# Editing a nanobody against a DUF4404 domain-containing protein from Methylococcaceae

Target: MAEKEVSEALFKLRTEVEKLEQGHPELRNKLEGLLEKLENRFEAGADGQHLQLVDEVRETVERFEVEHPTATAVVAEFLQVLSSIGV

Starting nanobody, numbered sequentially along the chain: QVQLVESGGGSVQAGGSLRLSCAASGSTSSINAMAWFRQAPGKGREGVAVILDGDPLDDAVKGRFTISQDNAKNTLYLQMNSLKPEDTAMYYCAARDRSRGGYIVIRPRLYDYWGQGTQVTVSS

In silico complex, binder last:
């Protein structure tokens, strides 16, 4: 995946987490932790393990969608952006 | 070595516009990304907009700011529209050497060269 597309997706994920600043502080904190892990892993470069982390984050966030039905739209947008990183 | 010099900051009323410039000089052919960061008092440096290999990244966070580049003049621009008091900050131009490797993340430590900053103050 081109460096530009991945960088753009990571920037958009940061934007989605910031939308939760009001109204969903516990979910925001959970997503912030996952996004920091992604950002740190991608700073280290492409060695295949970054894609495995993306899959693990996706699975975790899918559980958040079930657990936080009042934030479904934001979680769905986060998942949509996250899926663009995988390819 | 690369030198970056920002200009275009100043005071403006809310709703106004400013255009920041960043003149780059030196060994600029080694640069693959340029960005604007900002730092409000008591906060860390926050990424505002990024150009990677001449292509702006989607700036959905701001919506009001447009990054652009004039390669013939080695100049980076930030057009800021509909300014709000919360946009008040020191704005920095930064550049990343292509030798660094890895993906671009909007974090200051990935940028190798920095300007001195230009102050933007938006009054209500």
């Amino acid at each position: 995946m081109a460096e530009k597309e991945v960088s753009e997706a990571l920037f958009k994920l940061r934007t989605e987490v910031e939308k939760l600043e009001q109204g969903h502080p516990e979910l925001r904190n959970k997503l912030e932790g996952l996004l920091e892990k992604l950002e740190n892993r991608f700073e280290a470069g492409a060695d295949g393990q970054h894609l495995q982390l993306v899959d693990e984050v996706r699975e975790t966030v899918e559980r958040f969608e079930v657990e936080h039905p009042t934030a479904t739209a934001v979680v769905a947008e986060f998942l949509q952006v996250l899926s663009s990183i995988g390819v | 070595q690369v030198q970056l010099v920002e200009s275009g900051g100043g005071s403006v009323q809310a709703g106004g516009s400013l255009r920041l410039s960043c003149a780059a000089s030196g060994s600029t052919s080694s640069i693959n990304a340029m960005a604007w960061f900002r730092q409000a008092p008591g906060k860390g440096r926050e990424g505002v907009a990024v150009i990677l290999d001449g292509d702006p990244l989607d700036d959905a966070v701001k919506g009001r700011f447009t990054i652009s580049q004039d390669n013939a003049k080695n100049t980076l621009y930030l057009q800021m529209n509909s300014l709000k008091p919360e946009d008040t900050a020191m704005y920095y131009c930064a550049a990343r050497d292509r030798s660094r490797g890895g993906y671009i993340v909007i974090r200051p430590r990935l940028y190798d060269y920095w300007g001195q900053g230009t102050q933007v103050t938006v009054s209500s």

All structures and binding changes here are computational predictions, not measurements.

## Y103V

Y103V has no appreciable effect on predicted binding. It trades an aromatic CDR3 side chain for a small, branched one, but neither version docks convincingly, so there are no reliable contacts to compare. The starting design remains the parent, the sequence on which the next edit is made.

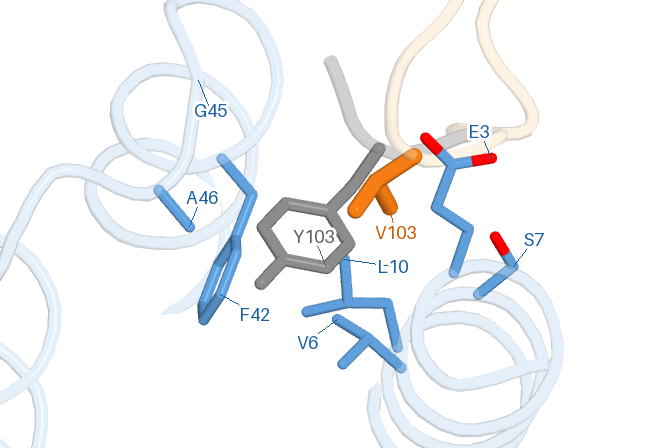
Y103V near the target's Glu3, Val6 and Phe42, with the old side chain gray, the new one orange and target residues blue. Only one of the repeated predictions is pictured each time, with dashes for its possible hydrogen bonds; the text counts only contacts that most of the models share.

## L57I

The L57I variant is predicted to bind about as well as the parent. This CDR2 edit changes the branching of a hydrophobic side chain while keeping its size. The docking stays uncertain, and Leu57 is retained.

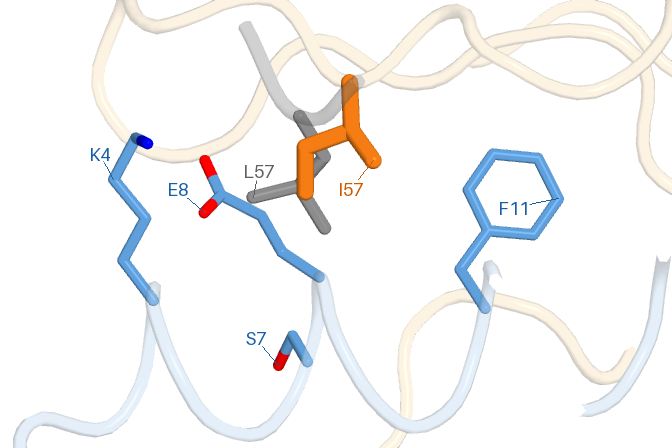
L57I with the target's Lys4, Ser7, Glu8 and Phe11.

## I104V

I104V raises predicted affinity. With this CDR3 side chain one carbon smaller, the nanobody settles into a credible binding position, where the backbone of Val104 hydrogen-bonds to the target's Ser7. Perhaps the smaller residue lets the loop approach that helix more closely. This variant becomes the parent.

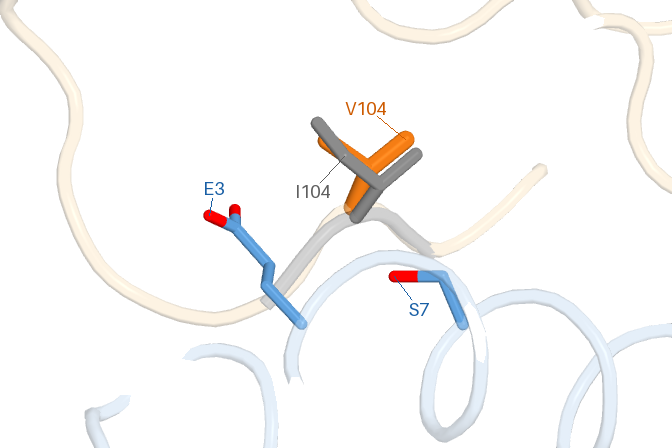
I104V beside the target's Glu3 and Ser7.

## L57T

With L57T, modelled binding appears sharply diminished. The parent's Leu57 lies against the target's Lys4, Ser7 and Glu8, polar residues whose carbon portions can still support a hydrophobic neighbor. Threonine is shorter and more polar, and may cover that surface poorly. The docking becomes uncertain again, so Leu57 stays.

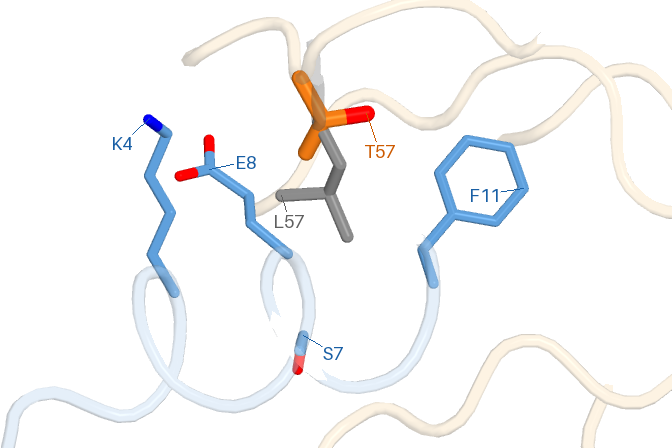
L57T alongside the target's Lys4, Ser7, Glu8 and Phe11.

## L52Q

The predicted result of L52Q is essentially no change in binding. In CDR2, Leu52 rests against the target's Lys4, whereas glutamine only grazes Glu3, Lys4 and Ser7. The leucine contact seems to be dispensable, but with nothing gained, the parent is kept.

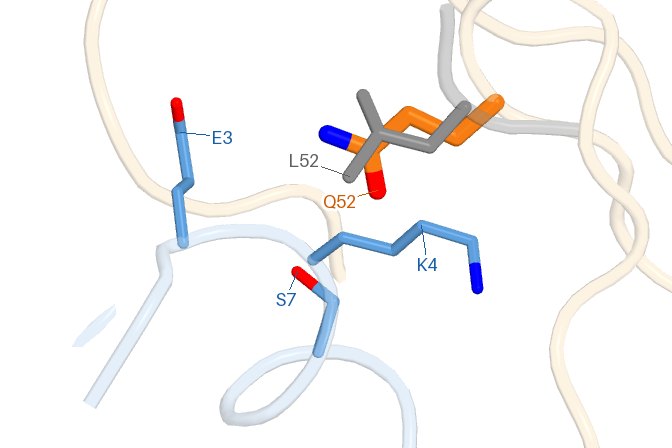
L52Q near the target's Glu3, Lys4 and Ser7.

## V50E

V50E is strongly unfavorable for predicted binding. Val50, in CDR2, meets the ring of the target's Phe11, and with glutamate there the model can no longer place the nanobody reliably. Burying a charge against a nonpolar ring is probably costly. The edit is dropped.

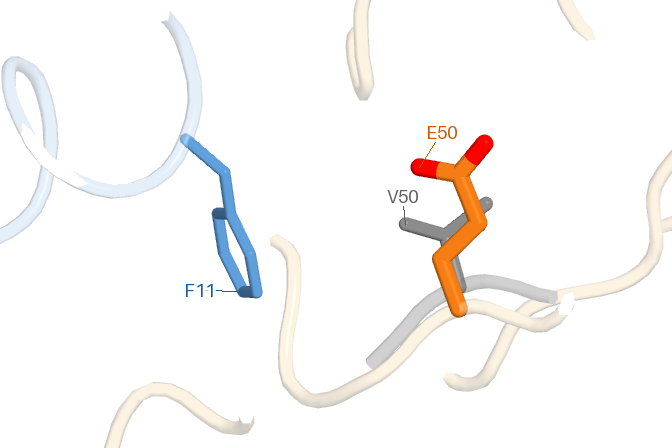
V50E and the target's Phe11.

## Y103W

The Y103W variant roughly matches the parent in predicted binding. Tyr103 nestles among the target's Glu3, Val6, Phe42 and Ala46, and forms a backbone-to-backbone hydrogen bond with Phe42. Tryptophan preserves all of this and reaches the target's Ala2, while the nanobody's Val104 adds a backbone hydrogen bond to Glu3. The site seems to accommodate either ring, but the extra contacts bring no clear benefit, and tyrosine stays.

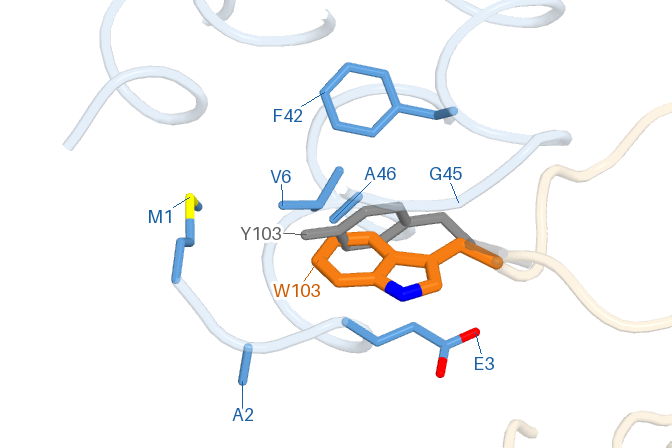
Y103W among target residues including Ala2, Glu3, Val6, Phe42 and Ala46.

## R107Y

R107Y lowers predicted affinity steeply. Arg107, in CDR3, forms salt bridges with the target's Glu39 and Glu43 and a hydrogen bond to Asn40. With tyrosine, no dependable docking remains. A large, neutral ring may suit this acidic patch poorly, though size and charge cannot be separated here. The parent is unchanged.

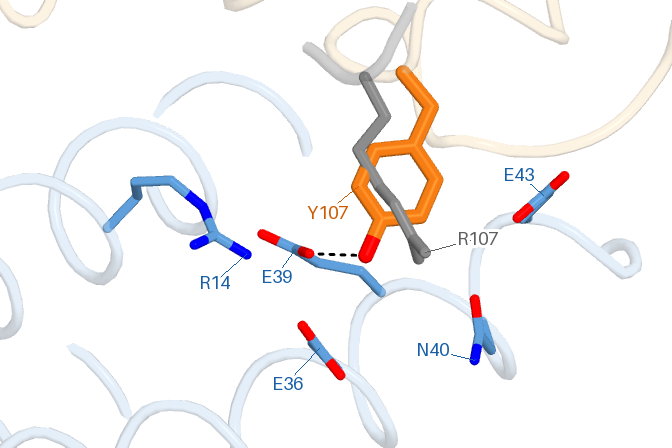
R107Y with the target's Arg14, Glu36, Glu39, Asn40 and Glu43.

## V50L

In the presence of V50L, computed binding appears enhanced. Leucine keeps valine's contact with the target's Phe11, and the nanobody's Ile106 now reaches the target's Arg14. A somewhat longer hydrophobic side chain probably fills the space beside the ring better, without the charge that glutamate brought. Leu50 is carried forward.

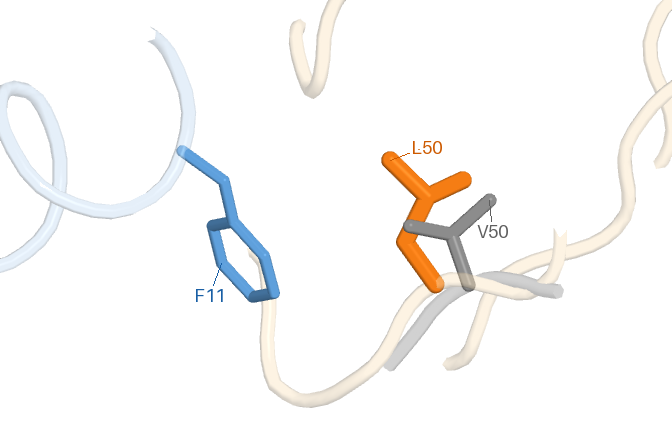
V50L next to the target's Phe11.

## I106V and R107T

Together, I106V and R107T produce a large loss in predicted binding. Ile106 touches the target's Phe11 and Arg14, while valine reaches only Phe11. In this parent, Arg107 forms salt bridges with the target's Glu36 and Glu39, although it also sits near the like-charged Arg14. Threonine offers just a hydrogen bond to Glu39. Either shortened side chain could be responsible, and neither edit is kept.

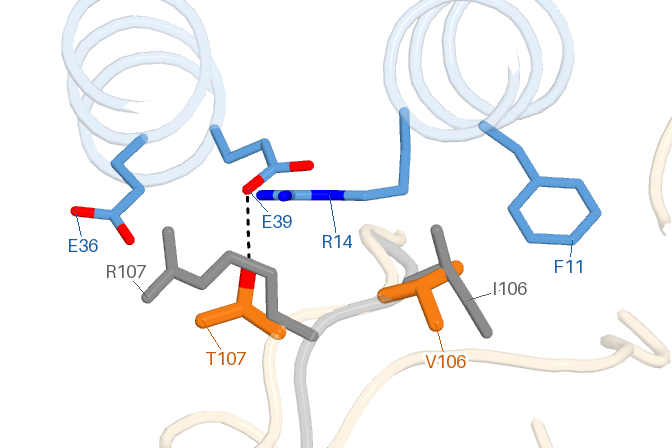
I106V and R107T with the target's Phe11, Arg14, Glu36 and Glu39.

## L110A

L110A is favorable for predicted binding. Leu110, in CDR3, presses against the target's Glu43, whereas alanine makes only light contact. The contacts alone do not explain the gain, though removing hydrophobic bulk beside a carboxylate could help. Ala110 joins the parent.

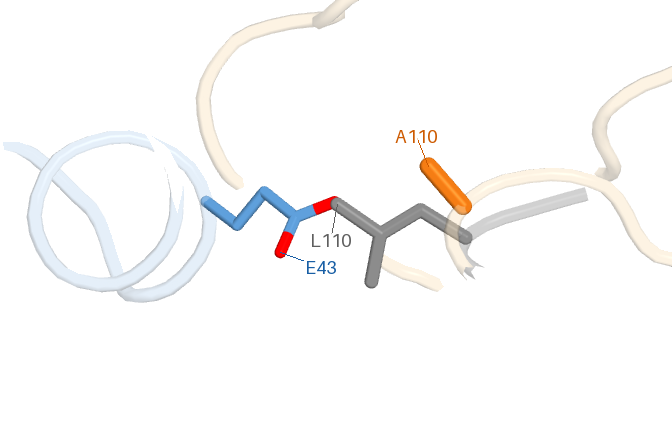
L110A beside the target's Glu43.

## L57N

The L57N variant falls short of the parent in modelled binding. Leucine lies along the target's Ser7 and Glu8, but asparagine makes no lasting contact. Neighboring nanobody residues let go too: Asp58 loses its backbone hydrogen bond to Glu8, and Asp59 leaves the target's Phe11. As with threonine, a smaller polar residue seems less able to hold this stretch against the helix. Leu57 is retained.

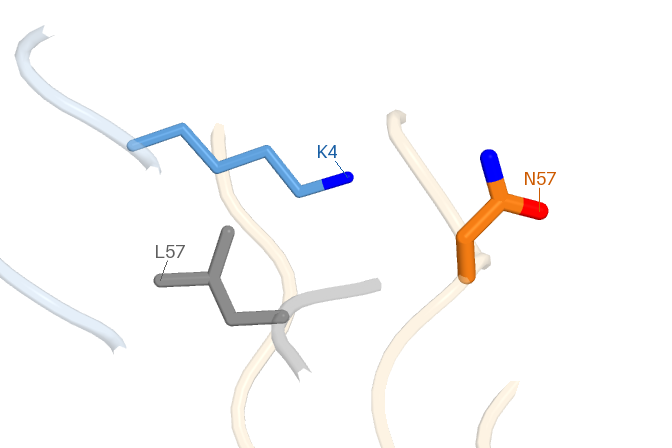
L57N near the target's Lys4, with the old binder overlaid on the new pose.

## V105T and R107H

The combination of V105T and R107H raises predicted affinity. Val105 simply touches the target's Glu43. Threonine has a similar shape, but it adds a hydrogen bond to Glu43 and also contacts Glu39. His107 stays against Glu39 while giving up arginine's salt bridge there and its hydrogen bond to the target's Asn40. Meanwhile, the nanobody's Arg109 settles against Asn40 and Glu43 and hydrogen-bonds to the backbone of the target's Glu36.

The new polar contacts may outweigh those lost, so a salt bridge from position 107 does not appear essential. Neither edit can be credited alone, and both are carried forward.

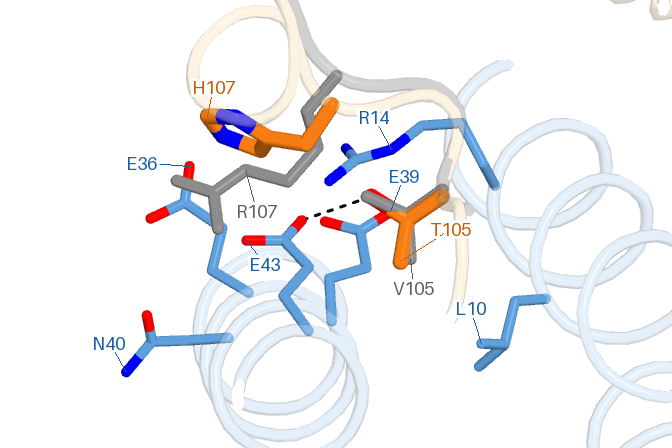
V105T and R107H among target residues including Glu36, Glu39, Asn40 and Glu43.

## L50F and D55E

With L50F and D55E, predicted binding appears greatly weakened. Phe50 keeps leucine's contact with the target's Phe11 and extends to Ser7. In the same CDR2 loop, Glu55 preserves aspartate's salt bridge to the target's Lys4 but no longer lies snugly against it. The nanobody also loses the backbone hydrogen bond from Asp58 to Glu8 and the contact between Asp59 and Phe11. Either larger residue might be displacing the loop, and both are discarded.

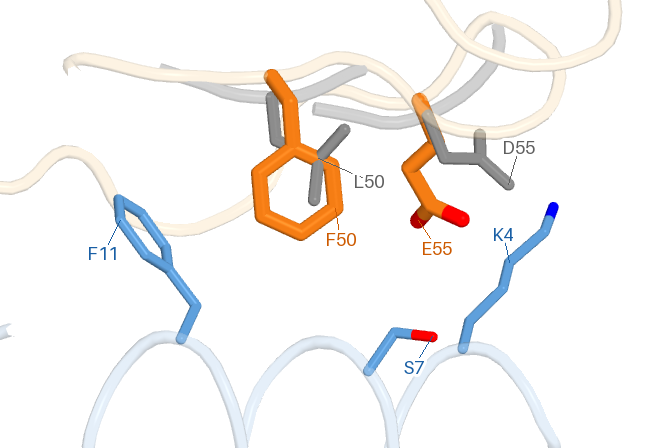
L50F and D55E with the target's Lys4, Ser7 and Phe11.

## L50F

On its own, L50F also causes a large drop in predicted binding, so it could account for the previous result without D55E. The ring again touches the target's Ser7 and Phe11, but the nanobody's Leu57 loses Ser7, and Asp58 loses its backbone hydrogen bond to Glu8. Asp58 also moves away from that glutamate's like charge, evidently without enough benefit to compensate. Phenylalanine seems too bulky for a space that leucine fits, and Leu50 stays.

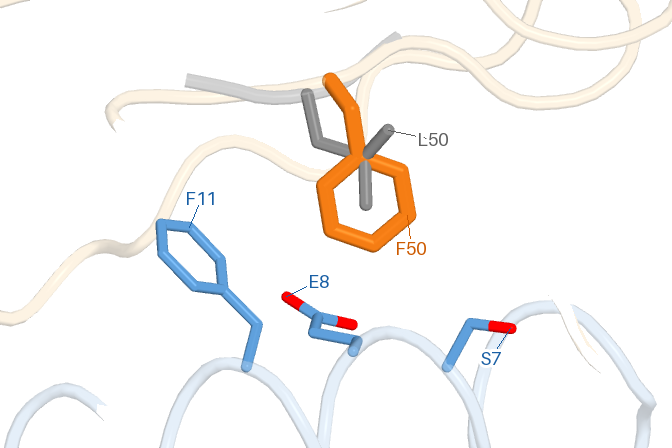
L50F beside the target's Ser7, Glu8 and Phe11.

## V104H

V104H is highly unfavorable for predicted binding. Histidine keeps valine's backbone hydrogen bond to the target's Ser7 and adds another to Glu3. The nanobody's Leu52 also gains contact with Glu3, and Leu57 with Lys4. These additions do not explain the loss, but since valine also outperforms isoleucine, the position may have little room for a larger side chain. Val104 is kept.

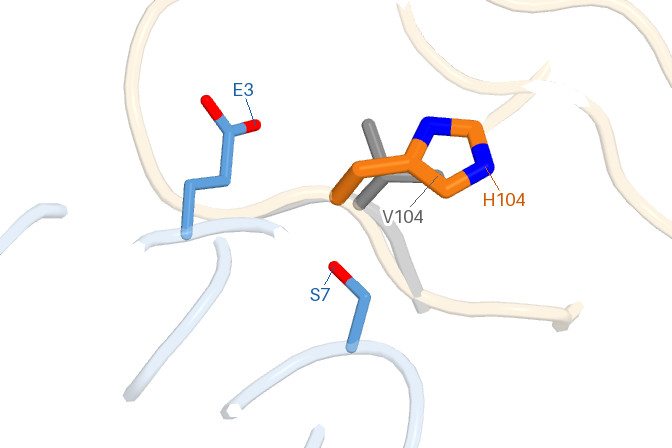
V104H with the target's Glu3 and Ser7.

## What the predictions favor

The best design carries V50L, I104V, V105T, R107H and L110A. It is predicted to bind far better than the starting nanobody, and its interface is modelled with confidence.

Final nanobody: QVQLVESGGGSVQAGGSLRLSCAASGSTSSINAMAWFRQAPGKGREGVALILDGDPLDDAVKGRFTISQDNAKNTLYLQMNSLKPEDTAMYYCAARDRSRGGYVTIHPRAYDYWGQGTQVTVSS

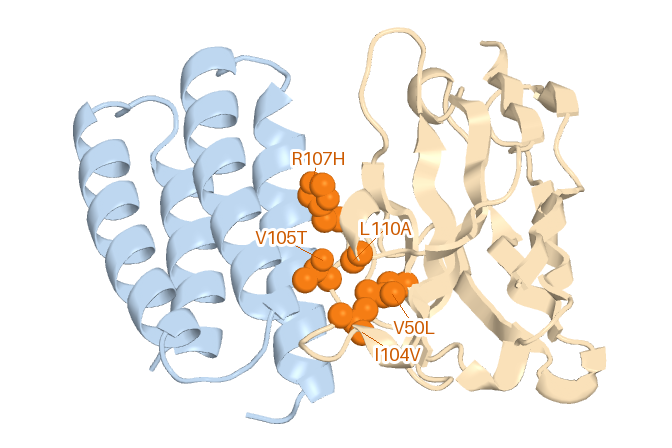
The final complex, with the target pale blue, the nanobody pale orange and side chains that differ from the start shown as orange spheres.

Around the target's Phe11, the predictions favor medium-sized aliphatic side chains. Leucine does best at nanobody position 50, where glutamate and phenylalanine are both costly. Ile106 spans the target's Phe11 and Arg14, though its contribution is never tested alone. Nearby, Leu57 covers the target's Ser7 and Glu8, and small polar replacements are best avoided.

In CDR3, tyrosine or tryptophan suits position 103, beside the target's Val6 and Phe42. Position 104 binds the target's Ser7 through its backbone and favors compact valine over isoleucine or histidine.

The target's acidic patch of Glu36, Glu39 and Glu43 favors polar partners: Thr105 and His107 as a pair, supported by Arg109 and its salt bridge to Glu43. Tyrosine at 107 fares badly, and alanine is preferred to leucine at 110.

Further salt bridges link the nanobody's Asp55, Asp58 and framework Lys43 to the target's Lys4, Lys12 and Glu21, respectively, although their individual value is untested. Overall, the predictions favor side chains that fit the available space and preserve their neighbors' contacts over larger ones that merely touch more of the target.